Interviewer: The target is a helix-turn-helix transcriptional regulator from Psychrosphaera: MMLLINPDHLSKREKEVYSHIIQGRSQKEIADKLYICIRTVKFHCGNIYQKLKVKNKIDLIKQINLMEQSDIKQIRIAESGPKFR

The starting antibody Fv is: VH: DVQLQESGPSLVKPSQTLSLTCSVTGDSISNRMWSWIRKFPGNRLEYMGYVFRSGRTIYNPSLKSRISITRDTSKNQYYLDLNSVTTEDTATYYCANGGIVYWGQGTLVTVSA VL: DIVLTQSPATLSVTPGNSVSLSCRASQSVDDWLHWYQQKSHESPRLLIKYANELVSGIPSRFSGSGSGTDFTLSINSVETEDFGMYFCQQSKSIQLTFGGGTKLEIK

Co-folded model of the target and the binder:
């Protein structure tokens, strides 16, 4: 069973930070883009990881990649094709 | 029993942003990936982009600098914003799931001065 | 991007006759090629998935064949409700693309 990442339960500010994390931006880049200090970005990242039940950014990206592989199956075959059974 | 319905303006002026809403019933939008597709006059279909369950997006490269797909799970809606439109963006716009099995009814958007 | 070229652009047919529609891909899409029908004032409907798998509820007069780059949609004994647009679509690439369409019209 694959753990689903669901960002819907994040706060508004956490969602903004999350969107930059999944685009691959560094904490410094996020701080610059959101006009906040890097300490504030680190605080939001910690809350994001706790709420999403992941250890860190590497773990988050790993879980997102697994989930997106499942989504790609949905594009290709997931709801319809016996060819991938 | 997933159902999709597009809504938004039918007329947009050149250089403005075209903004459309897809209202989804029968499932939470966070449980699936969702897409936008358009049909031009002359019946050509173009896949515009989609959003993964993670919130990450993939856009058609021809639209990459102009397109944004976003979600609002509290309203169970997802959105298309297309910036800096021209008359060439006149089309019928469809929302659909990622596998493009469930389609909305489509909404015609005309771009003219 | 993978370009899908459909031919002919327009196909005129008398009901009762059979037709074949062609879709050619610019590179191999294996069997990740799907066919849609769109009638006037309706949204597209999936007919054939994975080149040759008929979708549940679609009449058996529709069939698909091909793999790689060369695909065919066949309609045996065209009925009046079959007129409209037909599109192929590939899902080999995450950059999904459609063919240009074939219009099936009454002769």
């Amino acid at each position: 069973m694959m753990l689903l990442i669901n960002p819907d339960h994040l706060s508004k500010r956490e969602k903004e930070v999350y969107s930059h994390i999944i685009q691959g931006r560094s904490q410094k880049e996020i701080a610059d883009k959101l006009y906040i200090c890097i300490r504030t970005v680190k605080f939001h990242c910690g809350n994001i990881y706790q709420k999403l039940k992941v250890k860190n950014k590497i773990d988050l990206i790993k879980q997102i990649n697994l989930m997106e592989q499942s989504d790609i199956k949905q594009i290709r075959i997931a709801e319809s094709g016996p060819k991938f059974r | 029993d997933v159902q999709l319905q597009e809504s938004g303006p039918s007329l947009v002026k050149p250089s403005q942003t075209l903004s459309l809403t897809c209202s989804v019933t029968g499932d939470s939008i966070s449980n699936r990936m969702w897409s936008w597709i358009r049909k031009f006059p002359g019946n050509r279909l173009e896949y515009m982009g989609y959003v993964f369950r993670s919130g990450r997006t993939i856009y058609n490269p021809s639209l990459k600098s102009r397109i944004s797909i976003t979600r609002d799970t509290s309203k169970n809606q997802y959105y298309l914003d297309l910036n800096s439109v021209t008359t060439e963006d006149t089309a019928t716009y469809y929302c659909a799931n990622g596998g493009i099995v469930y389609w909305g009814q489509g909404t015609l958007v005309t771009v003219s001065a | 991007d993978i370009v899908l070229t459909q031919s002919p652009a327009t196909l005129s047919v008398t009901p009762g006759n059979s037709v074949s529609l062609s879709c050619r891909a610019s590179q191999s899409v294996d069997d990740w090629l799907h066919w849609y029908q769109q009638k006037s004032h309706e949204s597209p409907r999936l007919l054939i998935k994975y080149a040759n798998e008929l979708v549940s509820g679609i009449p058996s007069r529709f069939s698909g064949s091909g793999s790689g780059t060369d695909f065919t949609l066949s309609i045996n004994s065209v009925e009046t409700e079959d007129f409209g647009m037909y599109f192929c679509q590939q899902s080999k690439s995450i950059q999904l693309t459609f063919g240009g369409g074939t219009k099936l019209e009454i002769k």

Designer: All structures and binding outcomes here are predictions from modelled complexes, not measurements.

Interviewer: Numbering each chain sequentially, with H: for heavy, L: for light and no prefix for the target, what does H:R32->N do?

Designer: Little change is expected, so the starting design remains the incumbent. Arginine in this CDR-H1 position forms a salt bridge with E79, while asparagine finds no lasting partner and the pose shifts. That bridge seems dispensable.

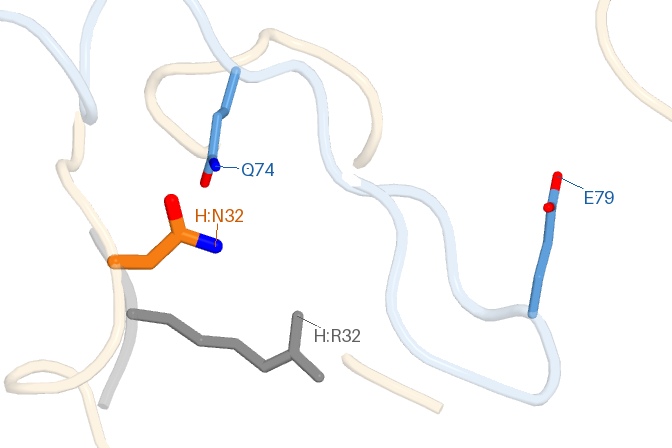
H:R32->N near Q74 and E79, with the old side chain gray, the new one orange and target residues blue. The close-ups each come from a single predicted structure, whose polar contacts are dashed; the text counts only contacts that most of the models share.

Interviewer: What about H:S30->A, L:E53->Y and L:S91->G?

Designer: They are expected to make little difference and are dropped. H:A30 gives up a hydrogen bond to D8, L:Y53 rests against P82, and the L:G91 backbone bonds to R76. Elsewhere a salt bridge forms with D8 and one breaks with K83, so gains and losses may cancel.

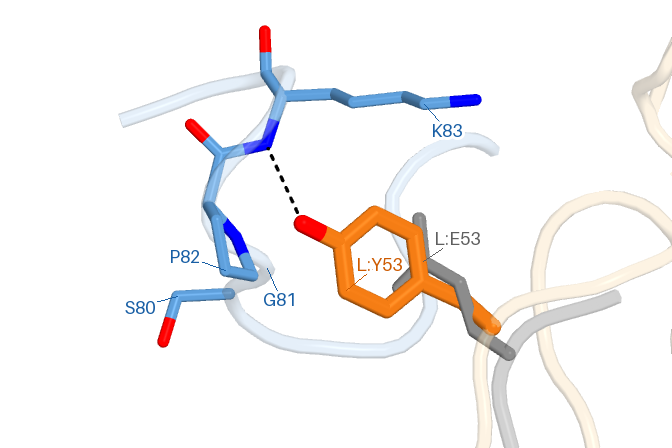
L:E53->Y beside target residues S80 to K83.

Interviewer: And H:F52->R, in CDR-H2?

Designer: That is expected to hurt badly. The phenylalanine lies against E68, D71 and I72 on a target helix, and with arginine no reliable pose emerges. Despite the nearby acids, this spot appears to favor an aromatic ring over a positive charge.

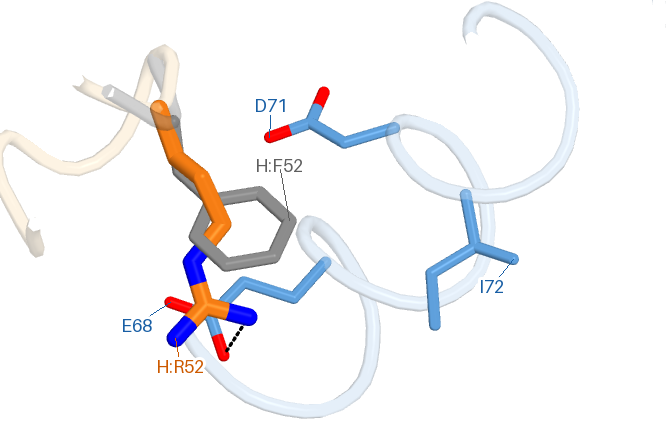
H:F52->R with target residues E68, D71 and I72.

Interviewer: How does H:M33->A fare?

Designer: It is expected to help, and becomes the incumbent. Methionine in CDR-H1 touches D71 and I75, whereas alanine keeps only D71. The pose shifts, bringing H:R32, H:V101 and H:Y102 against S80. The smaller side chain may leave the target room to settle differently.

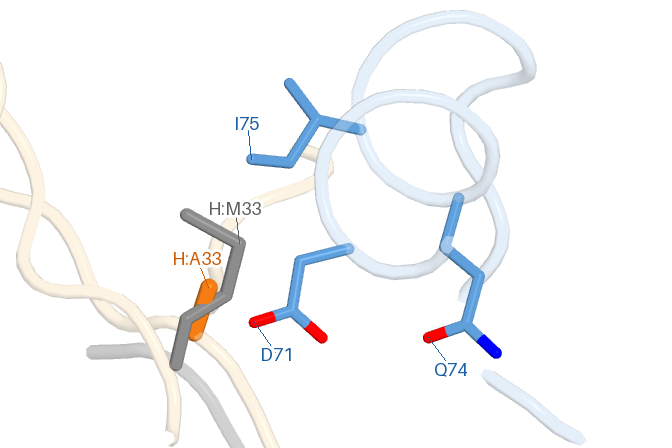
H:M33->A with target residues D71, Q74 and I75.

Interviewer: Suppose H:F52->K, H:G55->R, H:R56->P and H:N97->Q come together?

Designer: The set is expected to hurt greatly. H:K52 and H:R55 both form salt bridges with E68, but the ring's packing against D71 and I72 disappears. Proline loses the hold of H:R56 on I22 and E68, and H:Q97 leaves F84. New charge pairs apparently cannot cover those losses, though no single mutation can be blamed.

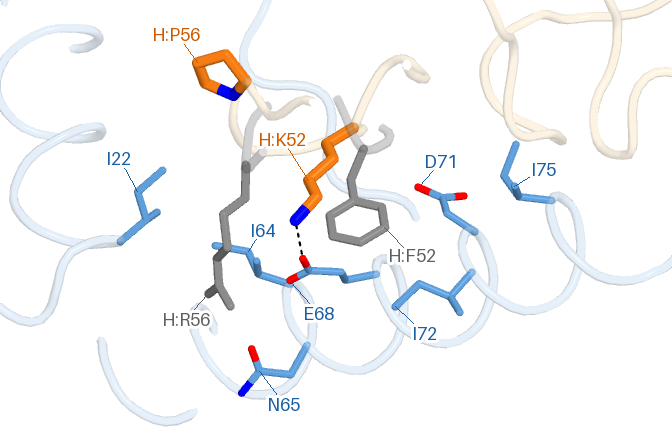
H:F52->K and H:R56->P near target residues I22, E68, D71 and I72.

Interviewer: What of H:S30->D, H:R53->Y, H:V101->L and L:Y50->E?

Designer: These too are expected to hurt severely. In the incumbent, H:R53 grips M67 and D71, H:V101 lies along A78 to S80, and L:Y50 meets I77. The variant cannot be placed reliably, so its contacts offer no explanation.

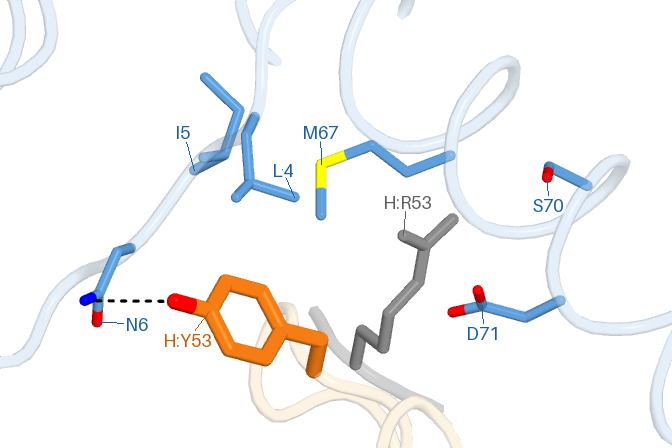
H:R53->Y near target residues M67, S70 and D71.

Interviewer: And H:R53->K alone?

Designer: It is expected to hurt. Lysine still touches M67 and D71 and adds a hydrogen bond to S70, but loses arginine's salt bridge with D71 and its bond to the M67 backbone. Those losses may be the cost, since keeping a charge does not guarantee keeping its partner.

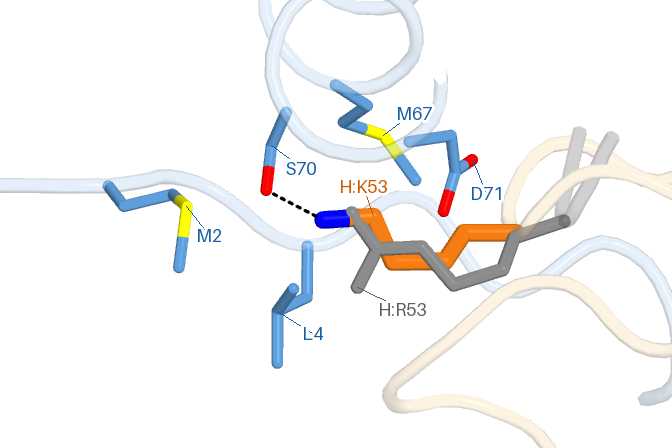
H:R53->K with target residues M67, S70 and D71.

Interviewer: How about H:W34->N, H:F52->I and L:L96->F?

Designer: Together they are expected to hurt a great deal, leaving no trustworthy pose. H:W34 and L:L96 only graze the target, so losing the H:F52 ring again is a natural suspect. However, that tryptophan usually supports the antibody's own fold, which could also matter.

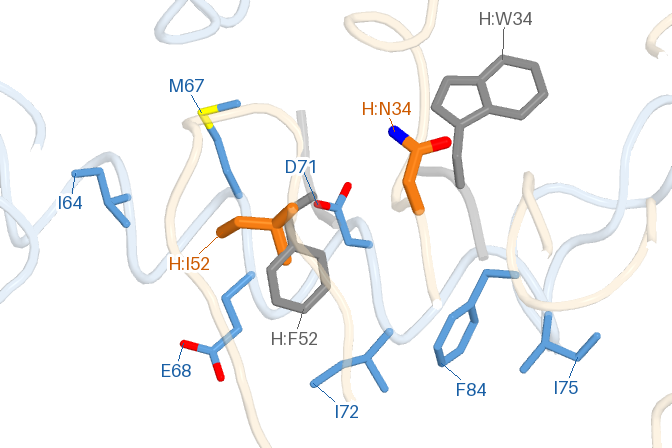
H:F52->I and H:W34->N with target residues E68, D71, I72 and F84.

Interviewer: What happens with H:R32->N, L:D30->E, L:W32->F and L:I94->L?

Designer: They are expected neither to help nor to hurt, and the incumbent stays. H:N32 loses the bond to the S80 backbone, and L:F32 keeps R76 but not I77. L:L94 fits more closely against I72, while light position 30 makes no lasting contact either way.

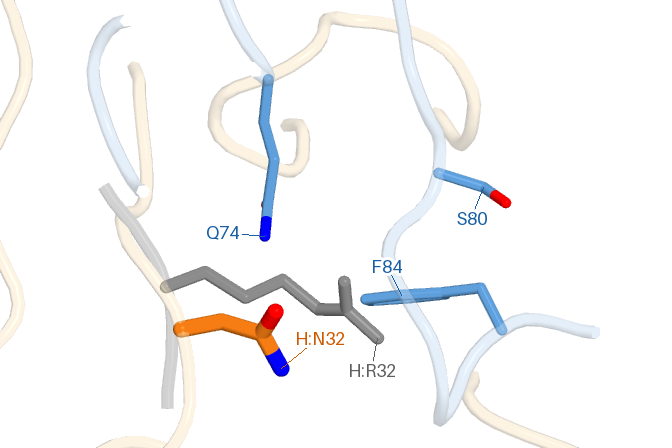
H:R32->N near target residues Q74, S80 and F84.

Interviewer: And L:V55->Q, L:S91->D and L:I94->Y?

Designer: This trial is expected to hurt considerably. Locally it looks attractive: L:Q55 gains a hydrogen bond to E79, L:D91 stays against R76, and L:Y94 reaches I72. But the pose shifts, and packing is lost between H:A33 and D71 and between H:S54 and E68. Light-chain gains may come at the heavy chain's expense.

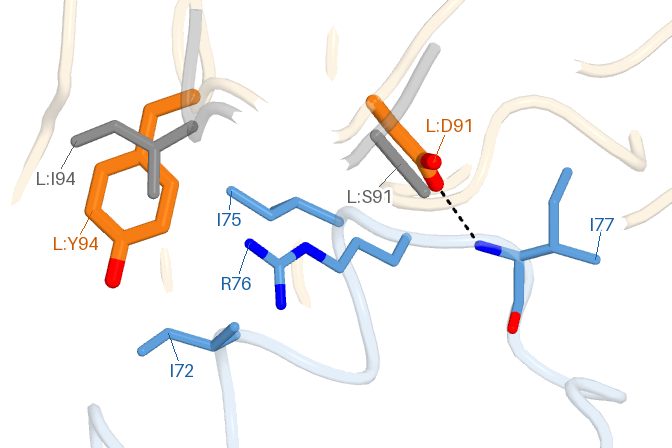
L:S91->D and L:I94->Y with target residues I72, I75, R76 and I77.

Interviewer: What do H:R32->N, H:R53->K, H:G55->L and L:W32->Y do?

Designer: They are expected to help, and all are carried forward. H:N32 trades S80 for a hydrogen bond to Q74, H:K53 keeps the D71 salt bridge this time, and L:Y32 stays against R76. Where glycine merely brushed I22, H:L55 nestles against P7 and Y18. That added hydrophobic contact is a plausible contributor, but no variant isolates it.

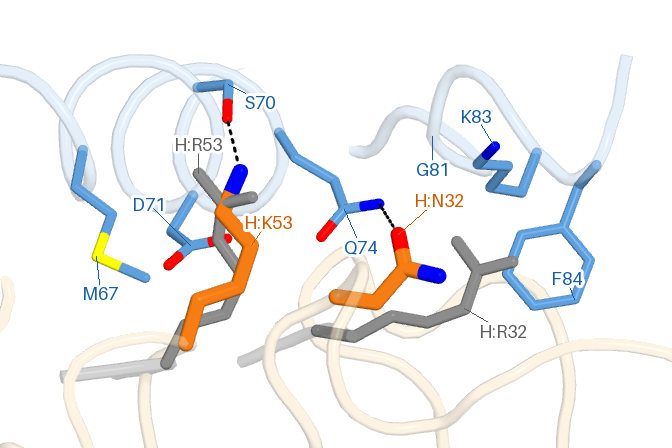
H:R53->K and H:R32->N near target residues M67, S70, D71 and Q74.

Interviewer: From there, what about H:N31->M, H:G98->S and L:Y32->K?

Designer: The combination is expected to hurt. H:M31 newly reaches the target's L3 and H:S98 bonds to Q74, but L:K32 loses the ring's contact with R76, and H:L55 leaves Y18. Lysine probably makes a poor neighbor for the positively charged R76.

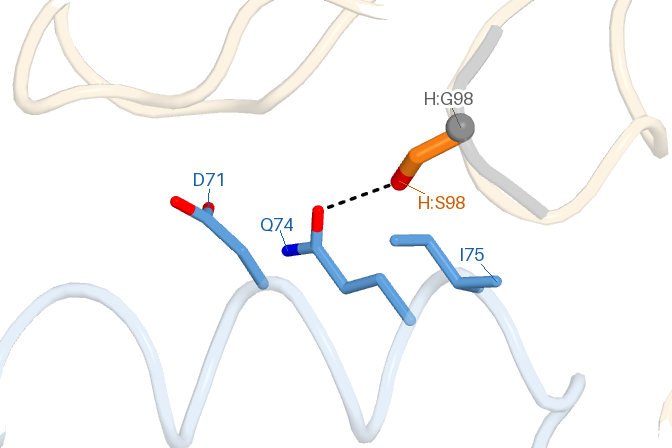
H:G98->S with target residues D71, Q74 and I75.

Interviewer: And H:G98->H, L:Y32->H and L:H34->D?

Designer: Those are expected to hurt sharply. L:D34 forms a salt bridge with R76, replacing histidine's bond to that residue's backbone and its packing against I77 and A78. L:H32 loses R76, and H:H98 only skims I72. As the pose shifts, H:Y50 and H:F52 both leave I75, which may outweigh the new bridge.

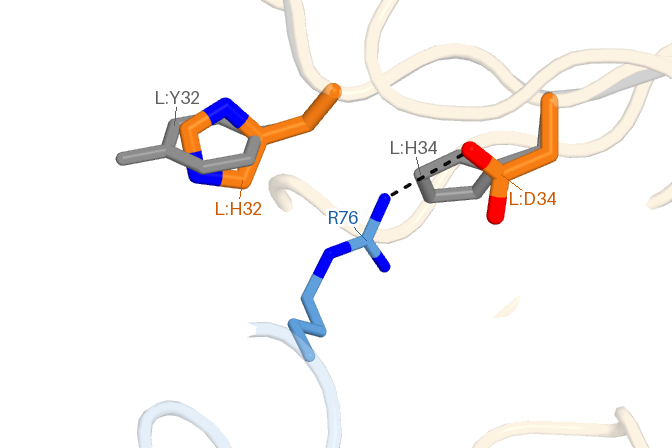
L:H34->D and L:Y32->H near the target's R76, with the old binder overlaid on the new pose.

Interviewer: How do H:N31->S, L:D30->E and L:I94->L fare?

Designer: They are expected to help, giving a new incumbent. The only new contact is L:L94, in CDR-L3, against I72; the other positions have no stable partner before or after. Both light-chain mutations also appeared in an earlier neutral set, so the contacts do not fully explain the gain.

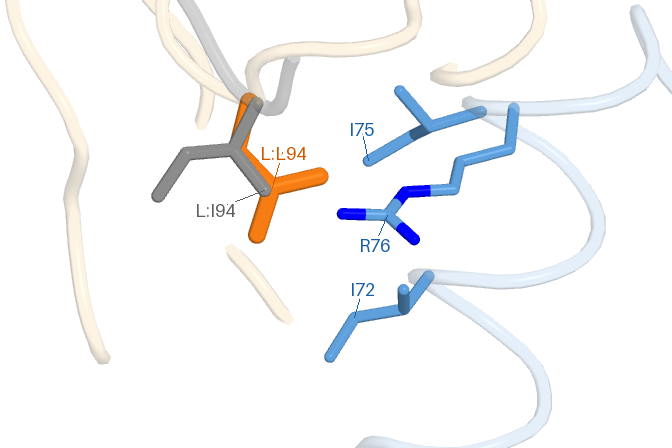
L:I94->L with target residues I72, I75 and R76.

Interviewer: What about the reversal H:K53->R?

Designer: No real change is expected, so lysine stays. Both side chains bond to the M67 backbone and pair with D71, although arginine lacks the S70 bond and H:A33 loses its backbone bond to D71. Either residue seems acceptable provided the salt bridge holds.

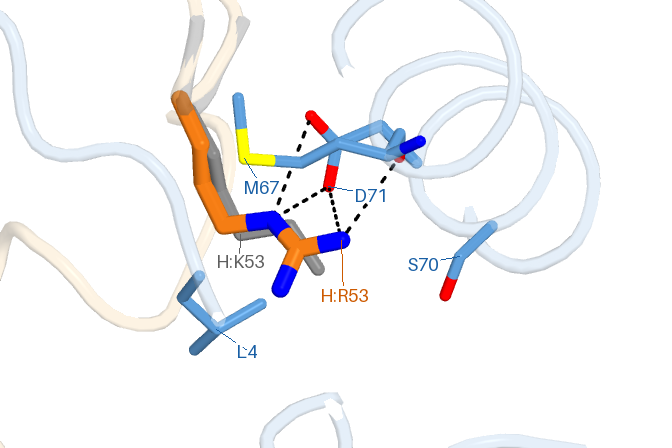
H:K53->R with target residues M67, S70 and D71.

Interviewer: Which design is best overall?

Designer: The one carrying H:N31->S, H:R32->N, H:M33->A, H:R53->K, H:G55->L, L:D30->E, L:W32->Y and L:I94->L, which is predicted to bind far better than the start: VH: DVQLQESGPSLVKPSQTLSLTCSVTGDSISSNAWSWIRKFPGNRLEYMGYVFKSLRTIYNPSLKSRISITRDTSKNQYYLDLNSVTTEDTATYYCANGGIVYWGQGTLVTVSA VL: DIVLTQSPATLSVTPGNSVSLSCRASQSVEDYLHWYQQKSHESPRLLIKYANELVSGIPSRFSGSGSGTDFTLSINSVETEDFGMYFCQQSKSLQLTFGGGTKLEIK

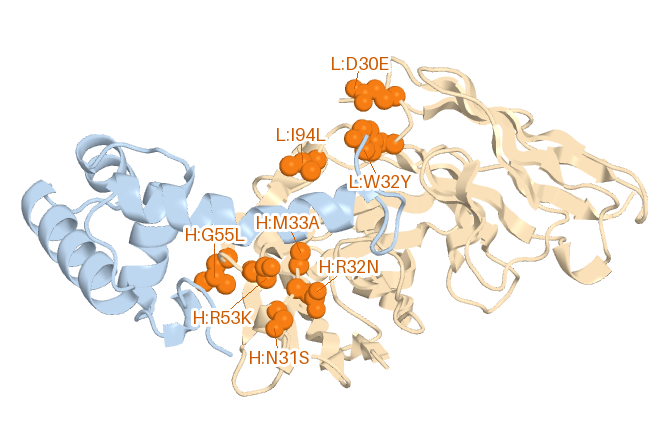
The final complex, with the target pale blue, the binder pale orange and side chains that differ from the start as orange spheres.

Interviewer: So what does this target want from a binder?

Designer: The predictions favor a CDR-H2 anchored on the helix around E68 and D71. That means phenylalanine at H:52, lysine or arginine at H:53 paired with D71, and H:S54 and H:R56 bonding to E68. They favor small alanine over methionine at H:33, the only gain traced to a single mutation.

Around that core, the best model has H:L55 against P7, K15 and Y18, L:L94 against I72, and H:Y50 and L:L96 against I75. An aromatic side chain at L:32 covers R76, while L:H34 bonds to its backbone. Their individual contributions remain uncertain.

The predictions argue against replacing H:F52 and, more tentatively, against lysine or histidine at L:32. They also disfavor adding salt bridges or hydrogen bonds at the cost of packing along the helix from E68 to I75.